# Fitting a Helical Minibinder to an Endonuclease

A binder must repay the cost of stripping water from its target. On this endonuclease, the site mixes nonpolar side chains with charged groups and exposed backbone, so a 79-residue minibinder has to match both shape and polarity. All structures and binding outcomes here are computed predictions, not measurements.

Target sequence: MYEIPPITKHVWSSTHRILKNGDMVPNNGERSTLVTQGVYVIDHIPTGKFIIGQSRTVSAEVDKHIALLKTGRHPNKILQRQYSGYNMDLRMIEIPASNSKEAKKIEAQIRASNTTDYCLLN

Starting binder: DKEEMRRKLEEIESGRLSSDEALRKARKIAKYLVKNKGLSEEDAIMLVFDVMYYATGEKEASKSEIEEMKKILEELLNR

A model of the two together, with the target as the first chain:
């Protein structure tokens, strides 16, 4: 729904809202493409605070983050507070990559971007 | 300063902004309220973003609820 400026340089396949019960739903009912390998971003829409990672199995890695958030044990305490608080508007963004080298490059480009609207947590 | 924030709020309330424009302006208003009006981040987000989400069509609410929230924000910005 909302773009993160560094991500606008990349073709992304899907965005999802993360619900309070941990379920993920496609944003605005748009069709989503399954992403197996690539980059993921979990952001708190109201503040622009986000974490980023890359994986050969993005959905499995994101599921691990969600499980930690649901149990109150996520190692990023700022992200945990956003998930557990009243202002829960978390989004997950997936960016496909054809191999690990590309995924790491995309992740590095996003980490290196300097914008006042977004705040990298990890 | 506060006149600029009131203008941003009016633009959001018009419903004519793109979602991205509305989001950027809503973030600025919330930060202003935390810094200058003593609100917690949670309270500022609750007040500003509900108005923004109603204006962009992401939430449903009655007109009376929206007008009540708008009045609270205007009072905070004016004081």
């Amino acid at each position: 729904m909302y773009e993160i400026p560094p991500i606008t340089k990349h073709v992304w396949s899907s965005t999802h809202r993360i619900l309070k019960n941990g379920d993920m739903v496609p944003n605005n009912g748009e069709r989503s493409t399954l992403v197996t390998q690539g980059v993921y971003v979990i952001d708190h829409i109201p503040t622009g605070k986000f974490i980023i990672g890359q994986s050969r199995t993005v959905s499995a890695e994101v599921d691990k983050h969600i499980a930690l958030l649901k149990t109150g044990r996520h190692p990023n305490k700022i992200l945990q507070r956003q998930y557990s608080g009243y202002n829960m508007d978390l989004r997950m963004i997936e960016i496909p990559a054809s191999n690990s080298k590309e995924a790491k490059k995309i992740e590095a480009q996003i980490r290196a971007s300097n914008t006042t609207d977004y705040c990298l947590l990890n | 300063d506060k006149e600029e924030m009131r203008r941003k709020l009016e633009e959001i309330e018009s419903g004519r902004l793109s979602s991205d424009e509305a989001l950027r302006k809503a973030r600025k208003i919330a930060k202003y309220l935390v810094k200058n009006k003593g609100l917690s981040e949670e309270d500022a987000i609750m007040l500003v973003f509900d108005v923004m989400y109603y204006a962009t069509g992401e939430k449903e609410a009655s007109k009376s609820e929206i007008e009540e929230m708008k009045k609270i924000l205007e009072e905070l910005l004016n004081r």

Every swap changes a binder residue. Each mutant is compared with the template, the best design so far, which stays in place until a mutant beats it.

## The target's N-terminus and the P46 region

The first swap, S19→M, replaces a helix 2 serine that rests against target Y2. It is predicted to weaken affinity. The mutant has no reliable placement on the target, perhaps because methionine is too long for this spot.

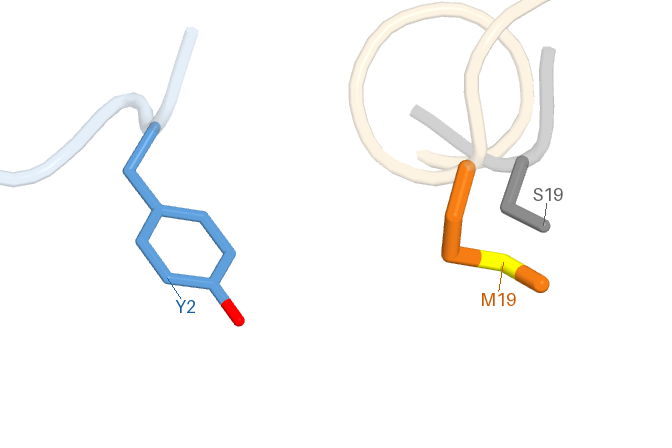
S19→M beside target Y2, with the old side chain gray, the new one orange and target residues blue. Dashes in these pictures mark polar contacts in a single prediction; the discussion ignores those that don't recur across predictions.

E41→W and T56→M alter helix 3, where E41 grazes target T47, K49, Q82 and N87, and T56 grazes target Y2. The computed verdict is strongly detrimental. No dependable pose emerges, and the added bulk of either swap could be responsible.

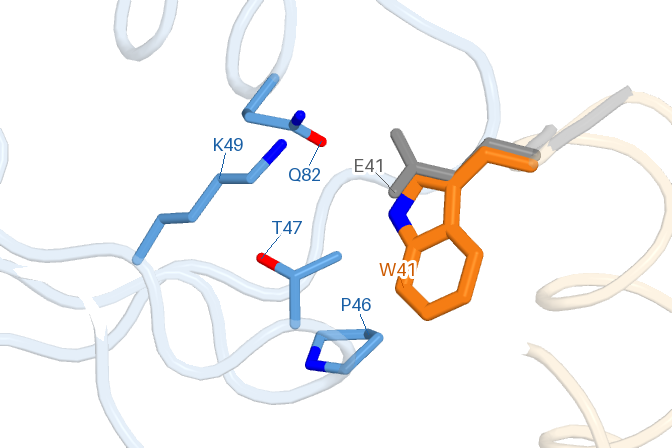
E41→W laid onto the template's pose, near target P46, T47, K49 and Q82.

L23→Y, M46→T and F49→G replace hydrophobic residues: L23 touches target Y2 and I45, M46 touches target Y86, and F49 touches target P46. Predicted binding is much weaker, and the docking is uncertain. Lost nonpolar surface is a plausible cause, although the swaps cannot be separated.

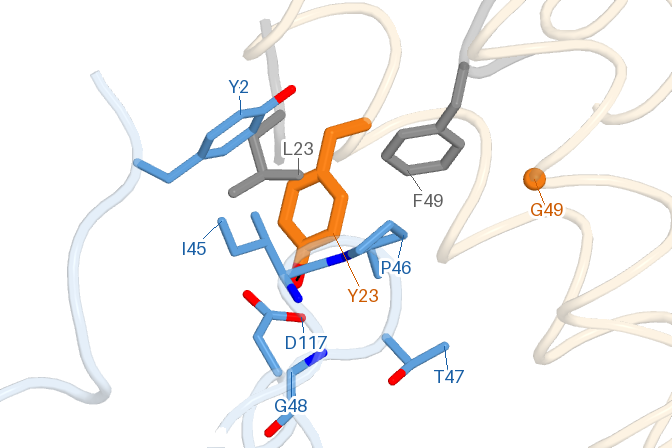
L23→Y and F49→G near target Y2, I45 and P46.

E41→Q comes with E58→H. E41 lies at the edge of the contact, while the loop residue E58 packs against target M1 and Y2 and hydrogen-bonds to the latter. This mutant is predicted to underperform the template. Its position is unresolved, and losing either negative charge might matter.

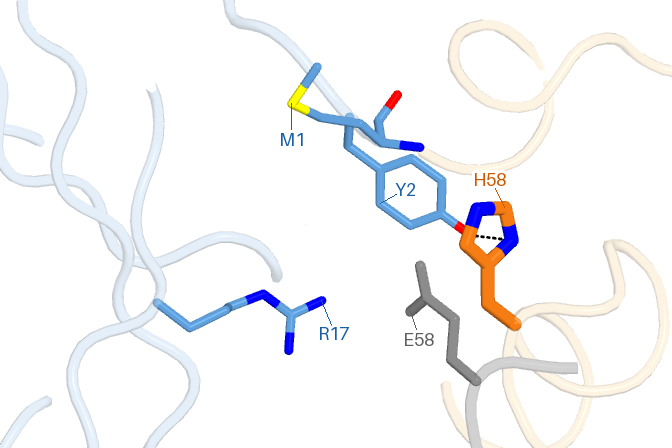
E58→H near target M1, Y2 and R17.

R6→K and E13→A change helix 1 residues with no lasting target contact, while E58→I replaces the glutamate beside target Y2. The interface is expected to weaken. No pose is trustworthy, but suspicion falls on position 58, the only one of these that touched the target.

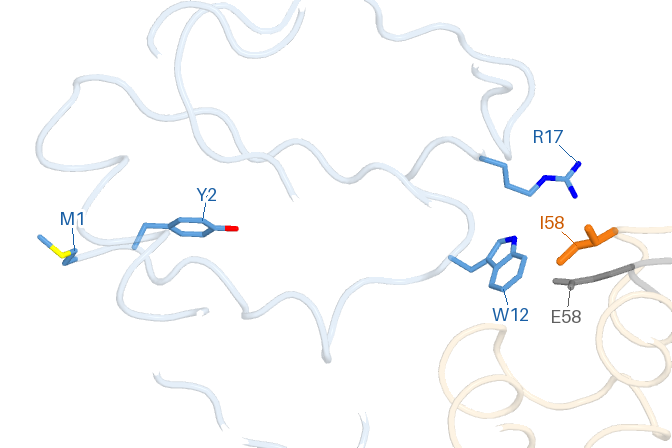
E58→I near target M1, Y2, W12 and R17.

L23→K changes the leucine against target Y2 and I45, and E42→D shortens a glutamate lying on target Y86. Together they sharply reduce predicted affinity. The binder finds no settled position, possibly because lysine brings a charge into a nonpolar contact.

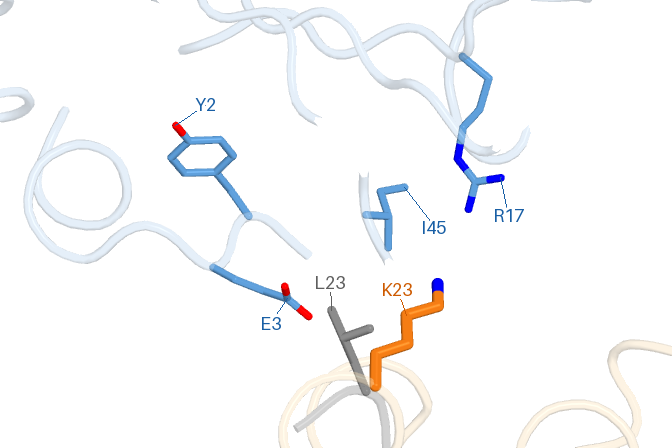
L23→K near target Y2, E3, R17 and I45.

## Helix 4, helix 2 and the binder's loop

L77→I alters a helix 4 residue that makes no persistent target contact. The swap is computed to be essentially inconsequential. Isoleucine also stays clear of the target. Elsewhere, binder D20 gains contact with target E3 and binder I45 loses target N87, with little net effect. The template is kept.

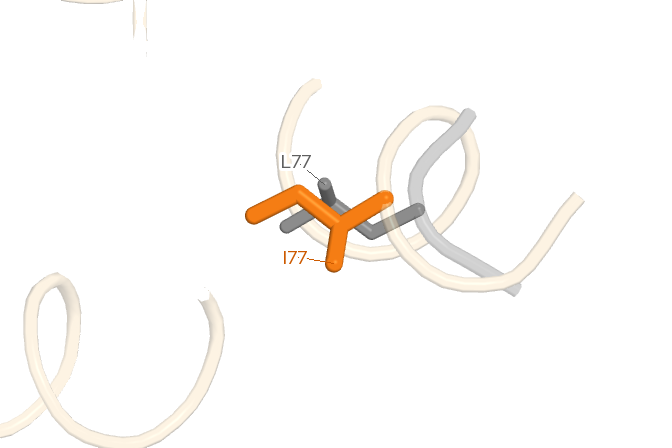
L77→I, with no target residue close enough to be drawn.

L23→M, K31→F and E58→M replace the leucine on target Y2 and I45, a lysine brushing target T116, and the glutamate on target M1 and Y2. Predicted binding is weaker. Without a credible pose, contacts cannot show which swap is at fault.

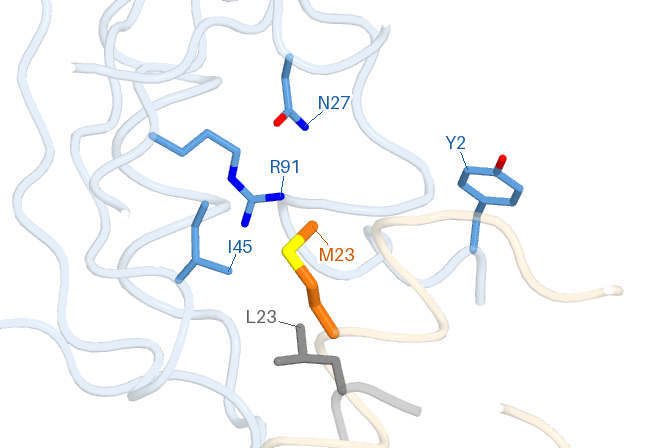
L23→M near target Y2, I45 and R91.

E58→V changes only the glutamate that hydrogen-bonds to target Y2. The mutant is predicted to fall short of the template, and its placement is unclear. Valine is short and cannot form side-chain hydrogen bonds. Since every mutant lacking E58 so far has lost ground, the carboxylate probably contributes.

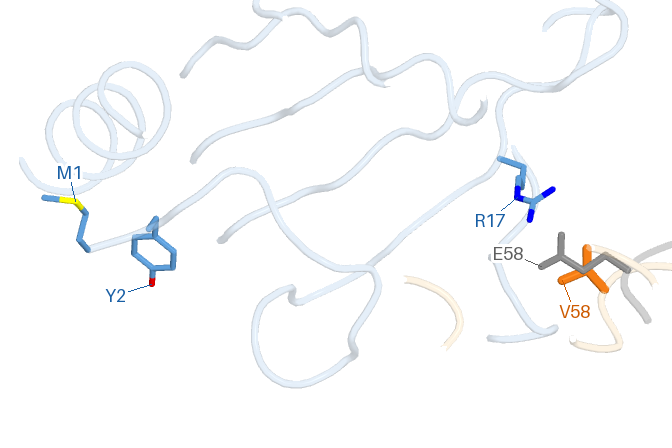
E58→V near target M1, Y2 and R17.

## Helix 2 and the target surface from I45 to D117

L23→I reshapes the side chain on target Y2 and I45, while K31→R replaces the lysine that skims target T116. The interface is expected to strengthen, and this mutant becomes the template.

I23 keeps the contact with target I45. R31 hydrogen-bonds to the backbone of target T116 and forms a salt bridge with target D117. The pose shifts: binder D20 pairs with target R91, and binder R27 pairs with target D43, despite also nearing the positive R91. Binder S19 and E58 stop packing on target Y2, and binder M46 leaves target Y86. The new polar contacts probably outweigh these losses, but neither swap can be credited alone.

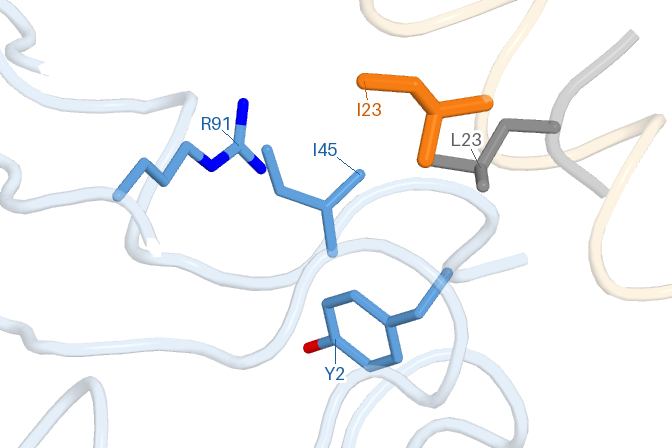
L23→I near target Y2, I45 and R91.

K28→Y replaces a lysine just reaching target D117, and R31→T replaces the arginine bound to target T116 and D117. The pair lowers predicted affinity. Neither new residue holds a target contact. Removing positive charge beside the aspartate is the likely cost.

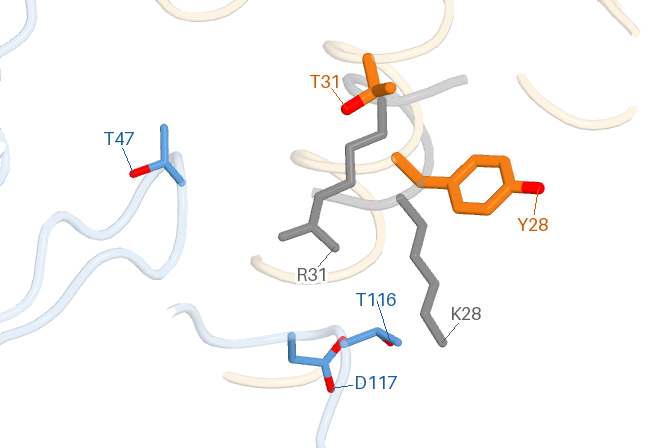
R31→T and K28→Y near target T47, T116 and D117.

Next come I23→A, R27→F and F49→R. I23 touches target I45, and F49 covers target I45 and P46. R27 pairs with target D43, hydrogen-bonds to the backbone of target I45 and D117, and lies against target P46, T47 and Y118. The computed effect is severely detrimental, leaving no convincing pose. Both polar and nonpolar contacts are disturbed, so the blame may be shared.

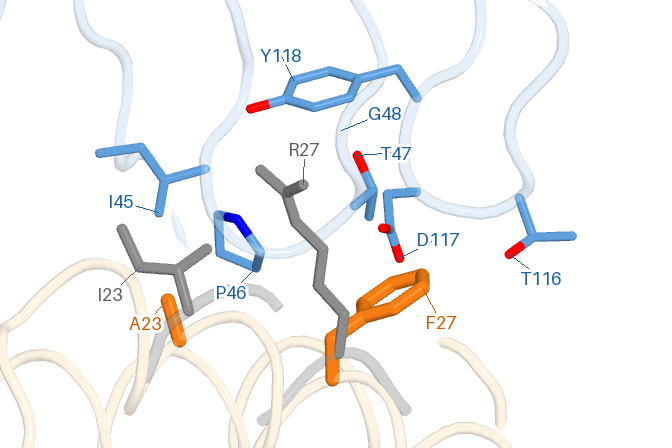
R27→F and I23→A laid onto the template's pose, near target I45, P46, D117 and Y118.

R27→E changes only the arginine that links target D43 with the nearby backbone. Predicted binding is far weaker, and the binder cannot be placed reliably. Glutamate would repel D43 and cannot donate hydrogen bonds to backbone carbonyls, which suggests that R27 is an anchor.

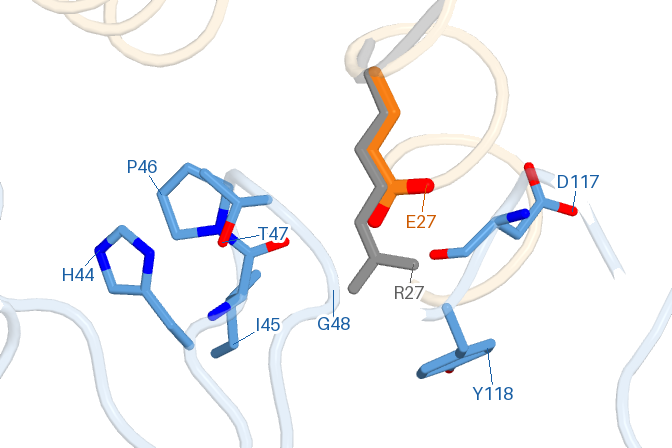
R27→E laid onto the template's pose, near target I45, P46, D117 and Y118.

I23→W and R31→Q replace the contact with target I45 and the links to target T116 and D117. This mutant is predicted to trail the template badly. Its pose is undefined. Tryptophan may crowd the interface, and neutral glutamine cannot keep the salt bridge.

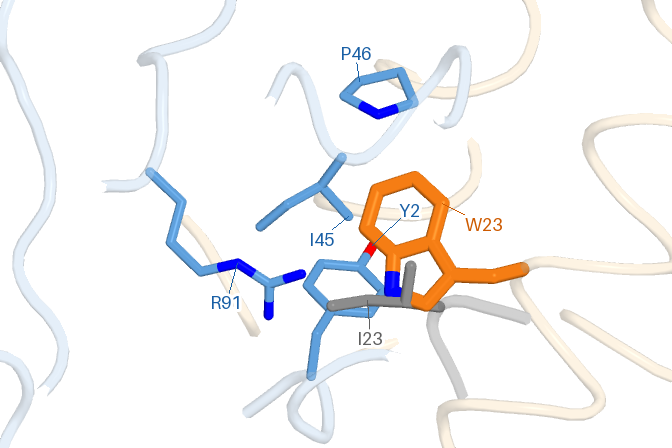
I23→W near target Y2, I45, P46 and R91.

D20→N turns the aspartate paired with target R91 into an amide. The interface is expected to become weaker. N20 loses the salt bridge and only brushes target Y118. Because the side chains are nearly the same size, charge is probably what counts.

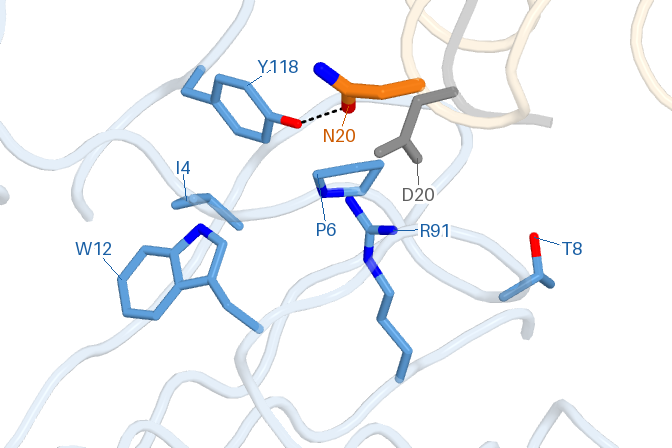
D20→N near target W12, R91 and Y118.

R27→Y, F49→Y and E58→F replace the arginine paired with target D43, the ring over target I45 and P46, and a glutamate that now pairs with target R17. They greatly weaken predicted affinity, and no clear docking remains. Losing R27 might be sufficient, though the other swaps may contribute.

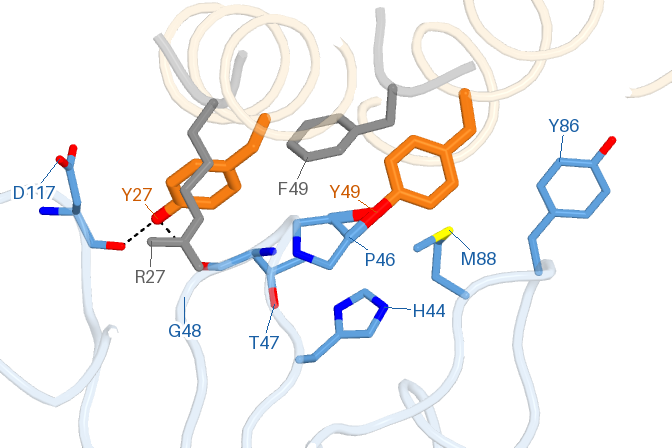
R27→Y and F49→Y near target P46, T47, Y86 and D117.

## Helix 3 and the target's Y86–N87 loop

E42→D, this time alone, shortens the glutamate lying on target Y86. The computed verdict is beneficial, and the mutant becomes the template. D42 hydrogen-bonds to target N87, including through backbone, and binder M46 regains target Y86. The shorter side chain seems to suit this loop. The earlier setback with this swap may therefore reflect L23→K, although the template has since changed.

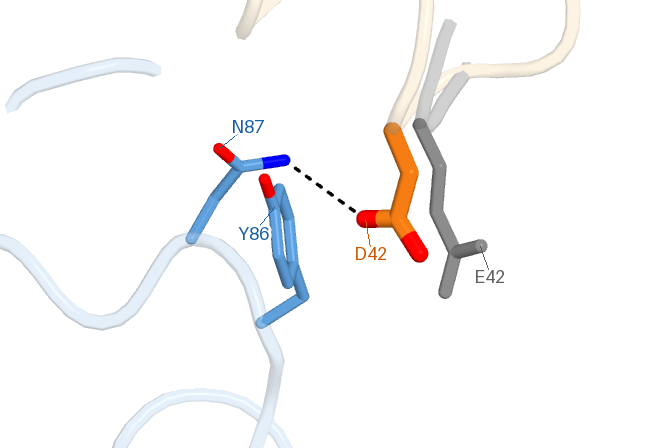
E42→D beside target Y86 and N87.

K37→R and E60→K alter residues without stable target contacts, while I45→V trims a binder side chain lying on target P46 and N87. Predicted binding is stronger, so all three are carried forward. V45 keeps the same partners, and R37 and K60 remain away from the target. Binder R31 now also packs against target D117, while binder E41 rests on target T47 and pairs with target K49. Valine may let helix 3 sit closer, but its effect is not isolated.

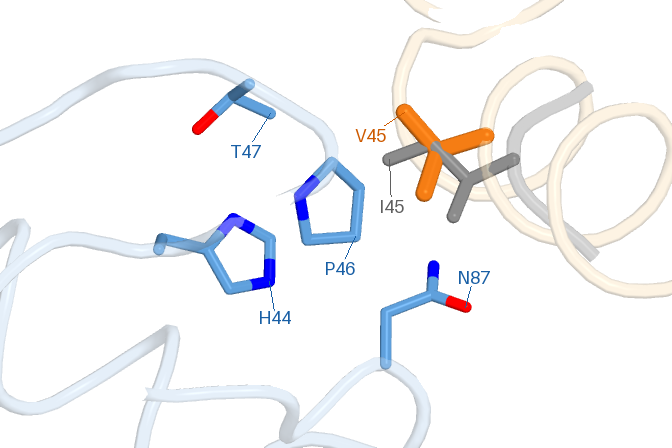
I45→V near target H44, P46, T47 and N87.

## What the target asks of a binder

This last mutant is the best overall. It carries L23→I, K31→R, K37→R, E42→D, I45→V and E60→K, has a confidently modelled interface, and is predicted to bind far better than the starting design.

Final binder: DKEEMRRKLEEIESGRLSSDEAIRKARKIARYLVKNRGLSEDDAVMLVFDVMYYATGEKKASKSEIEEMKKILEELLNR

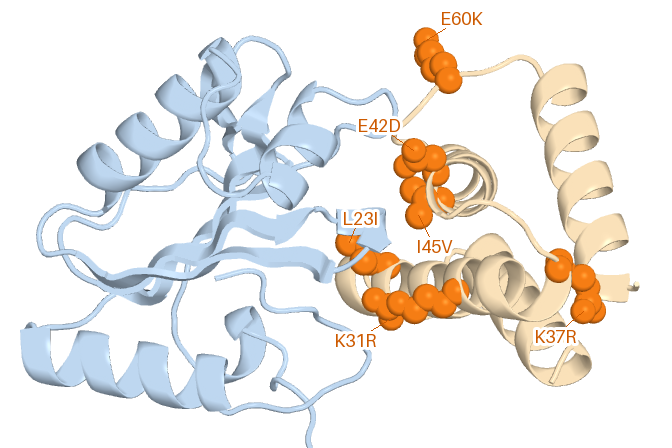
The final complex, with the target pale blue, the binder pale orange and side chains that differ from the start as orange spheres.

On helix 2, the predictions favor charges that complement the target. Binder position 27 wants arginine to reach target D43 and the neighboring backbone, and position 20 wants an acid opposite target R91. Binder R31 and K28 both pair with target D117, though neither is tested alone.

Around target I45 and P46, the favored design uses isoleucine at binder position 23, valine at 45 and phenylalanine at 49. Aspartate at 42 and methionine at 46 meet the target's Y86–N87 loop. Glutamates at 41 and 58 pair with target K49 and R17, while tyrosine at 53 hydrogen-bonds to target D89.

The predictions argue against reversing the charge at binder position 27, neutralizing 20, or placing valine at 58 or methionine at 19. Aromatic or charged residues at 23 and replacements for F49 also look unfavorable, although that evidence comes only from combined swaps.